Our target is a cell division protein from Lactobacillaceae, possibly just one domain of it. The site combines strands and loops, with a hydrophobic patch bordered by mostly positive side chains. Every structure and binding effect here is computed, and none is measured.

The target sequence is: MEIVRQGDLIWIDAEPHAGREQGGHNPQKGNIRRPMLVISTSQYYRNTGLIIGMPITHKKYSRIDILIPLEDPKSGINGSVITYQMQNFDFQARHGKIVGKVNHHFIQQILPIAVGAFGIDL

The starting binder, a nanobody, is: QVQLQESGGGLVQAGGSLRLSCAASGSINENIIMGWYRQAPGKQRELVAVILVVSTRYADSVKGRFTISRDNAKNTVYLQMDSLRPEDTAVYYCNADDLLDPDFDYWGQGTQVTVSS

Predicted complex (target, then binder):
Amino acid sequence: MEIVRQGDLIWIDAEPHAGREQGGHNPQKGNIRRPMLVISTSQYYRNTGLIIGMPITHKKYSRIDILIPLEDPKSGINGSVITYQMQNFDFQARHGKIVGKVNHHFIQQILPIAVGAFGIDL
Amino acid sequence: QVQLQESGGGLVQAGGSLRLSCAASGSINENIIMGWYRQAPGKQRELVAVILVVSTRYADSVKGRFTISRDNAKNTVYLQMDSLRPEDTAVYYCNADDLLDPDFDYWGQGTQVTVSS
């Protein structure tokens, strides 16, 4: 059983699709697959089977502060992390696949943005 | 499917102002970049301004003079154009582009802006 770790780049079923009945999947019609950056820890995954991730668009819009550029030639993922979206997914049920990993410096850039969504309104 | 309708173009003297509007028919959500592009005769279409949620980006040539904004209740994006120059003369196009759906890329028909000296 594969352990999903913080900083993993994954492909995952993002939502149900119109061309497939509930309760299974059809490879010819498939769910929409999206690349994501995992921001949750391996302990969170180990304890829950869930991940929290940010989707990655293939589009590059430089100098938009909520879109952080990401290039990973090994996985072929190339685009921008959508940092204002955090999605909580069941990795196995959504047929997740680990295809790469970002370095620690990139995670240090991303995590403060994610944490900034939480706090106590005063 | 989204349809985009621009309005507010016209003829204005240099130094003047115009406000363009782009009304969207259909749902515009947080994954969608709304933007303005322009095309002058004989030139390629170029980015003017985009807005994603509240974050904005401008072409260097319009920074400080143009302001993009959106009104989510009216499903409308605006381009306030101040200190207009003859070089701003172009057809201005509204665009809606979904960050996660490559097939979601819609354009309006355009509105003419003409700046006389």
């Amino acid at each position: 059983m594969e352990i999903v770790r913080q900083g993993d780049l994954i492909w995952i079923d993002a939502e149900p699709h119109a061309g497939r009945e509930q309760g299974g999947h059809n490879p010819q019609k498939g769910n929409i697959r999206r690349p994501m950056l995992v921001i949750s820890t391996s302990q969170y995954y180990r304890n829950t089977g869930l991940i929290i991730g940010m989707p990655i668009t293939h589009k590059k819009y430089s100098r938009i502060d909520i879109l952080i550029p990401l290039e990973d030639p090994k996985s072929g993922i190339n685009g921008s992390v959508i940092t204002y979206q955090m999605q909580n997914f069941d990795f196995q049920a959504r047929h997740g696949k680990i295809v790469g990993k970002v370095n620690h410096h990139f995670i240090q850039q991303i995590l403060p943005i994610a944490v900034g969504a939480f706090g106590i309104d005063l | 499917q989204v349809q985009l309708q621009e309005s507010g173009g016209g003829l204005v003297q240099a130094g003047g102002s115009l406000r363009l509007s782009c009304a969207a028919s259909g749902s515009i959500n947080e994954n969608i970049i709304m933007g303005w592009y322009r095309q002058a005769p004989g030139k390629q279409r170029e980015l003017v301004a985009v807005i994603l949620v509240v974050s904005t980006r401008y072409a260097d040539s319009v920074k400080g003079r143009f302001t993009i904004s959106r009104d989510n209740a009216k499903n409308t994006v605006y381009l306030q154009m101040d200190s207009l120059r003859p070089e701003d003369t172009a057809v201005y196009y509204c665009n809606a582009d979904d960050l996660l759906d490559p097939d979601f890329d819609y354009w309006g028909q355009g509105t003419q802006v003409t700046v006389s000296s």

Numbering runs sequentially along each chain, without an antibody scheme. At the outset, the nanobody's CDR1 meets the target's Y61, Y84 and Q85, CDR2 follows the target loop around I64 and I66, and CDR3 reaches the target's R34, T57, K59 and I82. Each round makes one or more swaps in the incumbent, our best binder so far.

When we introduce P102D in round one, predicted binding improves. The CDR3 proline only grazes the target's H58, whereas aspartate rests against it and forms a hydrogen bond. An acid plausibly suits this spot, with the target's K59 next door. We carry the swap forward.

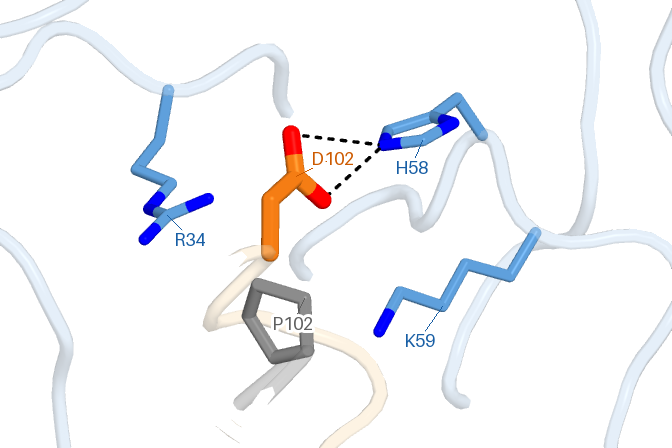
P102D near the target's R34, H58 and K59, with the old side chain gray, the new one orange and target residues blue. Dashes in these pictures mark polar contacts in a single prediction; the discussion ignores those that don't recur across predictions.

Round two combines L52V, D97N, L100E and D102R, and is predicted to destabilize the complex severely. No reliable pose emerges, so we can only consider what is given up. The binder's L52 and L100 cover hydrophobic surface, D97 pairs with the target's K59, and D102 bonds to its H58. Any of these losses could matter.

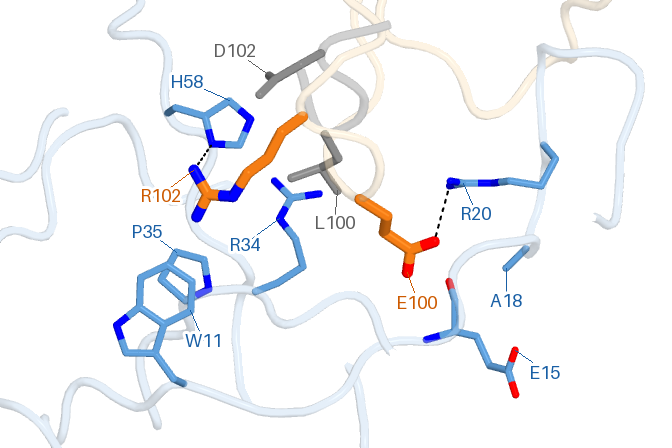
L100E and D102R, with target residues including R20, R34 and H58.

Round three's variant, with I33V, V53L and R57D, is predicted to bind more tightly than the incumbent. In CDR2, aspartate turns a like-charge encounter with the target's R63 into a salt bridge. Valine still touches the target's Y61, while leucine keeps its Y84 but leaves its I66. The charge reversal is an attractive explanation, though it is not isolated. All three swaps stay.

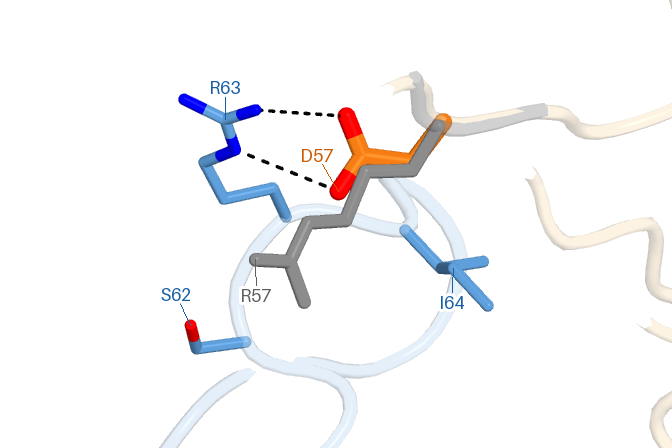
R57D beside the target's S62, R63 and I64.

The bottom line on round four, V33I, L53G and L99Y, is far poorer predicted binding, with no trustworthy pose. The incumbent's L99 nestles among the target's T57, K59, Y61, L67 and I82, where tyrosine may be too bulky. Glycine also removes the side chain that meets the target's Y84.

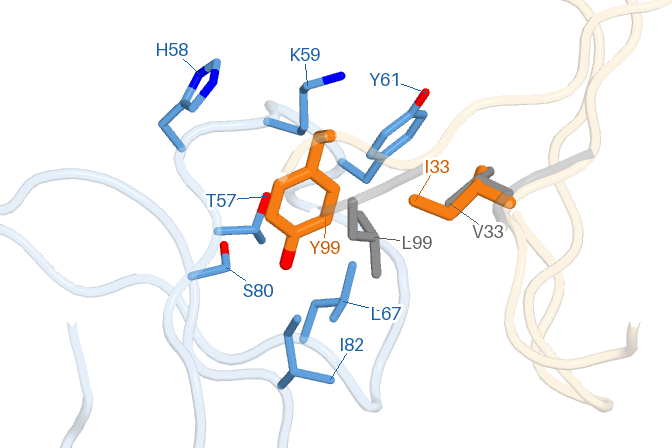
L99Y and V33I laid onto the earlier design's pose, near the target's T57, Y61, L67 and I82.

When F104Y enters in round five, predicted binding is essentially unchanged. Neither ring makes lasting contact from this CDR3 position, so the added hydroxyl has no evident partner. The incumbent stands.

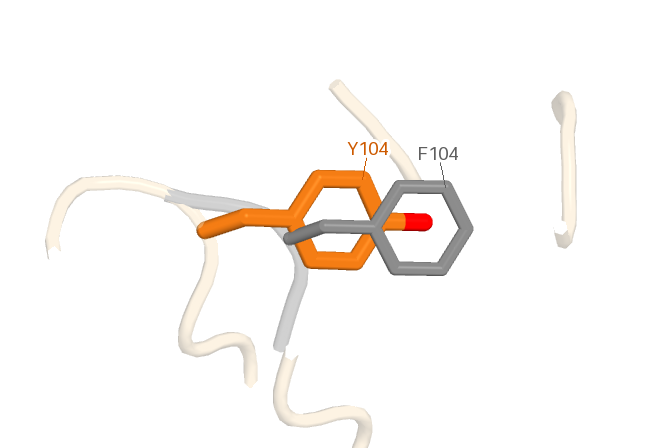
F104Y, with no target residue close enough to draw.

Round six brings N31M, L52A and L53F, and the modelled complex is greatly destabilized, without a dependable pose. Methionine cannot replicate the hydrogen bond from the binder's N31 to the target's Q85. Alanine probably cannot fill the space L52 occupies among the target's I64, I66, L67 and Y84.

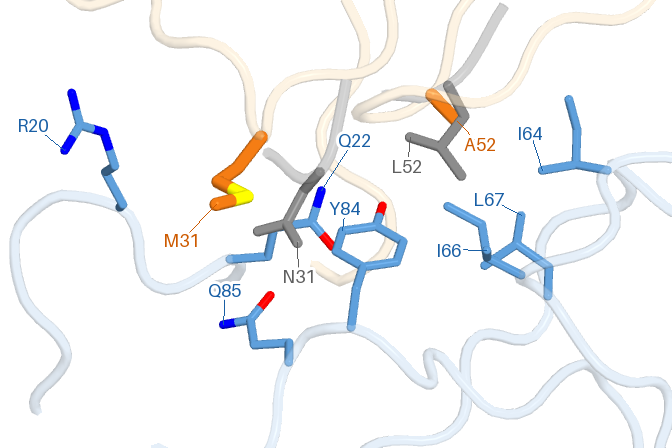
L52A and N31M, with target residues including I66, L67, Y84 and Q85.

Round seven's E30I variant is expected to bind about as tightly as the incumbent. Isoleucine adds contact with the target's R20, and still leans on its Y84 and bonds to it through the backbone. That bond needs no particular side chain, which may explain the tolerance. We keep glutamate.

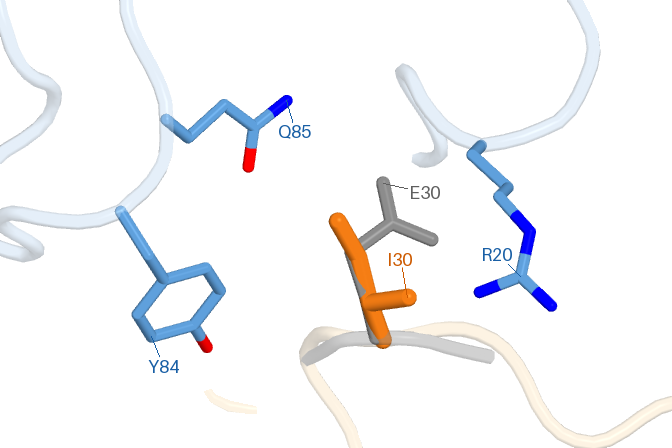
E30I near the target's R20, Y84 and Q85.

For round eight, V54R, Y58I, D98H and D105N, the verdict is improved predicted binding. Binder positions 54 and 105 have no persistent contacts before or after, and positions 58 and 98 keep their backbone bonds to the target's R63 and K59. The binder's L53 now reaches the target's I66, but the contacts do not really explain the gain. This becomes the incumbent.

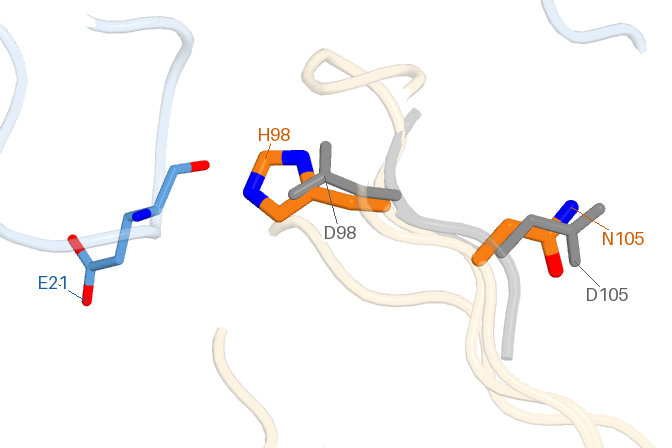
D98H and D105N, with the target's E21.

When round nine introduces S55N, T56A, D57K and L99Q, predicted binding weakens sharply. Asparagine loses serine's hydrogen bond to the target's D65, and alanine gives up a marginal touch. Lysine pairs with that D65 but forfeits the salt bridge to the target's R63. Glutamine bonds to the target's Y84 while leaving its Y61, putting a polar group in hydrophobic surroundings. The new bonds apparently do not repay the losses.

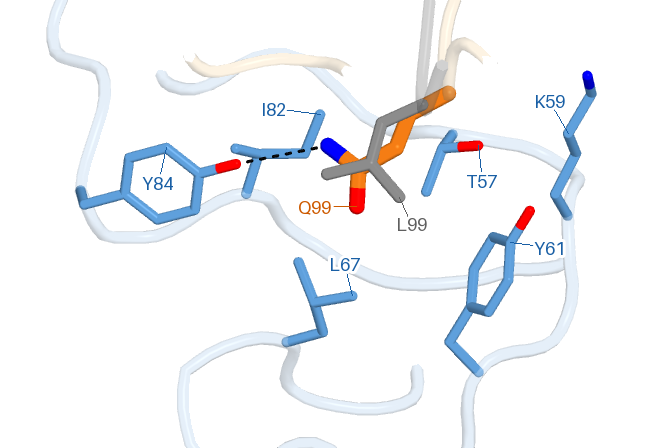
L99Q among the target's T57, Y61, L67, I82 and Y84.

Round ten, V50D alone, destabilizes the modelled complex. This CDR2 valine lies against the target's Y61 and I64. Aspartate trades those contacts for a salt bridge to the target's R63, and the binder's L52 slips off I64 too. Hydrophobic cover seems worth more here than another ion pair.

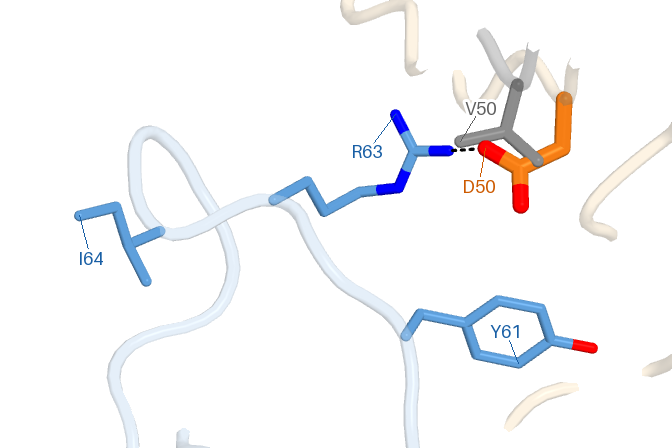
V50D beside the target's Y61, R63 and I64.

Round eleven's variant, with S27G, S55T, L100F and F104M, is predicted to bind less tightly. Binder positions 27 and 104 remain out of steady contact. Threonine gains the target's I64 but drops the bond to its D65. Phenylalanine reaches the target's Q22 and P55, yet loses contact with its T57 and the backbone bond to its R34. Those missing hydrogen bonds may be the cost.

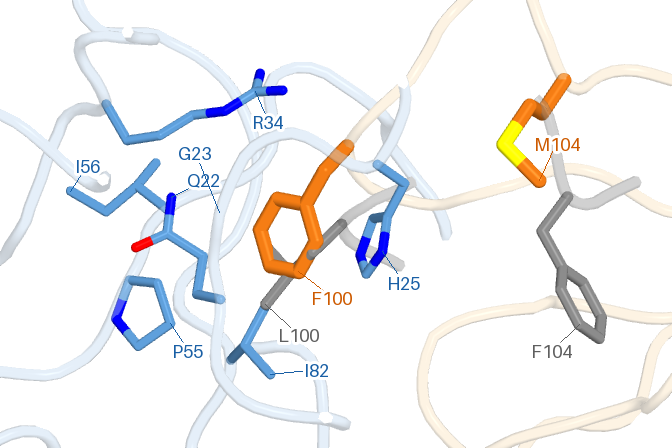
L100F and F104M, with target residues including Q22, R34, P55 and I82.

The bottom line on round twelve, N29H, E30W, N31Q and D57Y, is much poorer predicted binding. In CDR1, histidine brushes the target's G19 and R20, tryptophan spreads across its R20, Y84 and Q85, and glutamine preserves the Q85 bond. But tyrosine cannot form a salt bridge with the target's R63, which also loses its bonds to the binder's I58 and D60. That unravelling is a plausible cause.

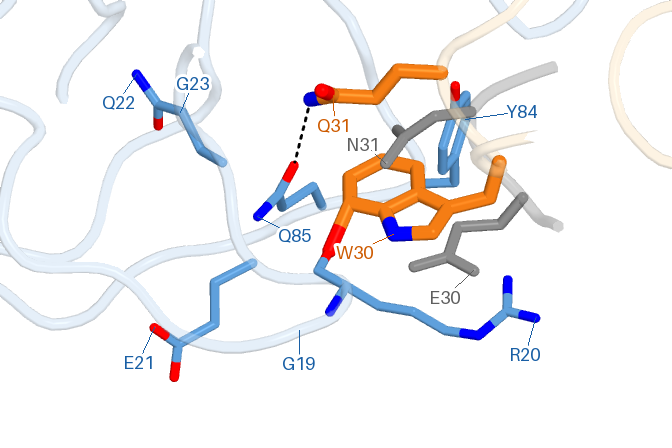
E30W and N31Q, with target residues including R20, Y84 and Q85.

When L53Y is introduced in round thirteen, predicted binding weakens. Like leucine, tyrosine touches the target's I66 and Y84, but the binder's E30 no longer rests against Y84. Perhaps the larger ring disturbs the fit where CDR1 and CDR2 meet.

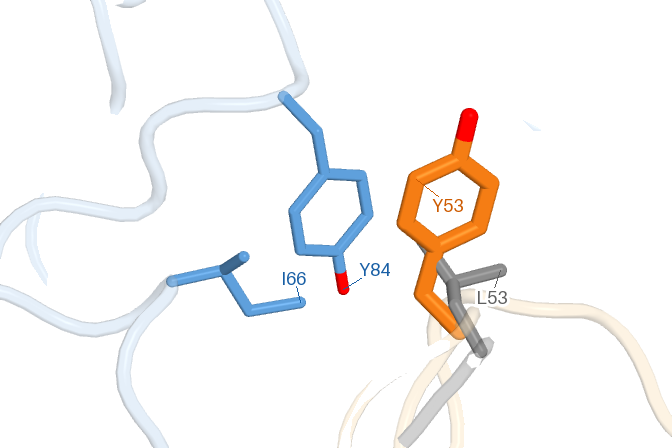
L53Y beside the target's I66 and Y84.

Round fourteen makes N31V, S55V, D97G and D102S, and is predicted to destabilize the complex badly, leaving no credible pose. The swaps remove side chains that hydrogen-bond to the target's Q85, D65, Y61 and H58, respectively. Both aspartates also pair with the target's K59 in the incumbent. We cannot apportion the blame.

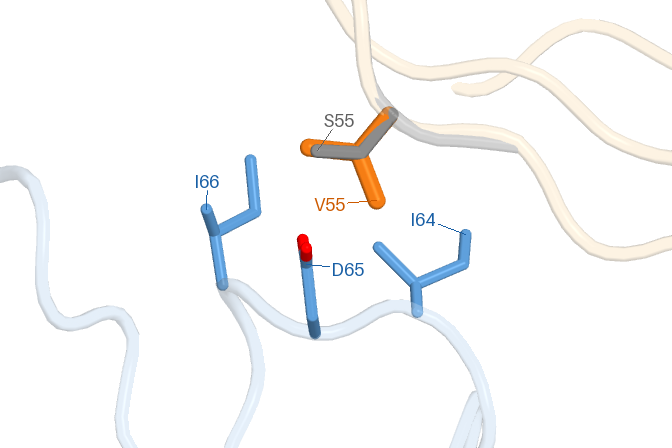
S55V laid onto the earlier design's pose, near the target's I64, D65 and I66.

Round fifteen's variant, with I32V, I58Y and F104Y, should bind about as tightly as the incumbent, by computation. Binder positions 32 and 104 make no sustained contact, and position 58 holds the target's R63 through its backbone either way. This hints that Y58I contributes little in round eight. We adopt none of these swaps.

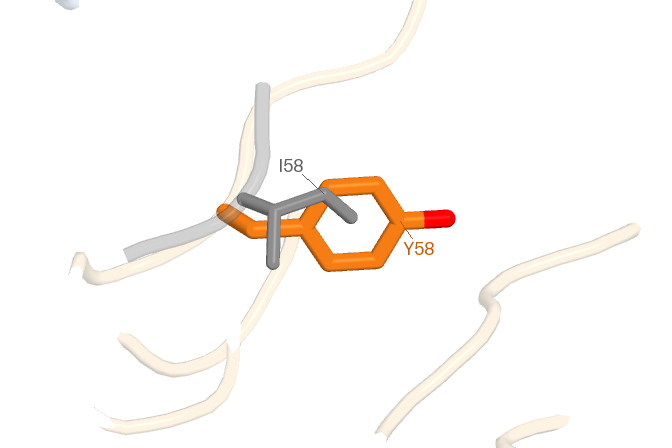
I58Y, with no target residue near enough to show.

For round sixteen, D57P, I58T, L100A and D102N, the result is poorer predicted binding. Proline forfeits the salt bridge to the target's R63, and asparagine gives up the bonds to its H58 and K59. Threonine and alanine keep their backbone bonds, but alanine is too short to cover the target's R34, T57 and I82. Lost charge and lost packing could both contribute.

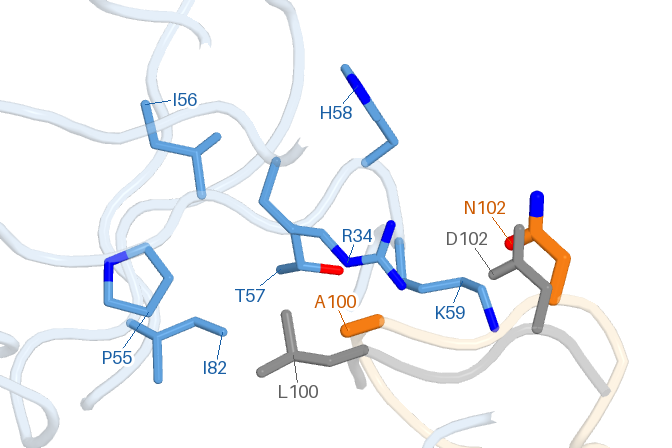
L100A and D102N, with target residues including R34, T57, H58, K59 and I82.

When E30M goes in for round seventeen, predicted binding barely moves. Methionine keeps both the side-chain contact and the backbone bond with the target's Y84, as isoleucine does, so the charge here appears dispensable. Glutamate stays.

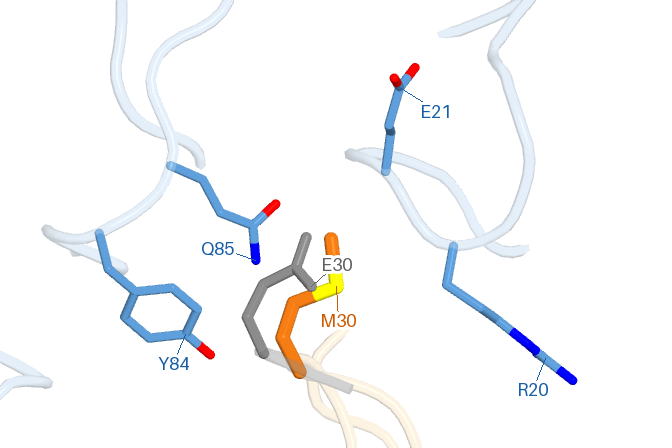
E30M near the target's R20, E21, Y84 and Q85.

The overall best is therefore the round-eight design, carrying I33V, V53L, V54R, R57D, Y58I, D98H, P102D and D105N. Its modelled interface is confident, and its predicted binding is far better than the starting nanobody's.

Its sequence is: QVQLQESGGGLVQAGGSLRLSCAASGSINENIVMGWYRQAPGKQRELVAVILLRSTDIADSVKGRFTISRDNAKNTVYLQMDSLRPEDTAVYYCNADHLLDDDFNYWGQGTQVTVSS

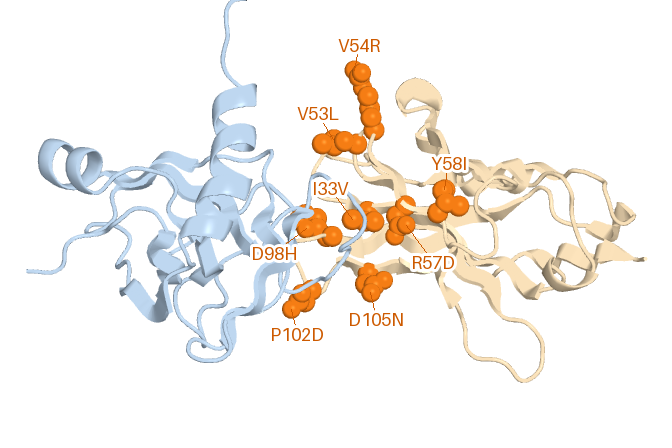
The final complex, with the target pale blue, the binder pale orange and side chains that differ from the start as orange spheres.

So what does this target want? The predictions favor an aliphatic core: the binder's V33, V50, L52, L53, L99 and L100, covering the target's Y61, I64, I66, L67, I82 and Y84. Around it, they favor acids at binder positions 57 and 60 for the target's R63, and at 97 and 102 for its K59, along with small polar partners, N31 for the target's Q85 and S55 for its D65. Binder positions 30 and 58 bond through the backbone and tolerate some variety, as does position 104, which makes no steady contact.

The predictions argue against a charge at binder position 50 or tyrosine at 53. Less certainly, since those swaps come in groups, they disfavor shrinking the core leucines, making them aromatic or polar, or removing the acids that face the target's positive border.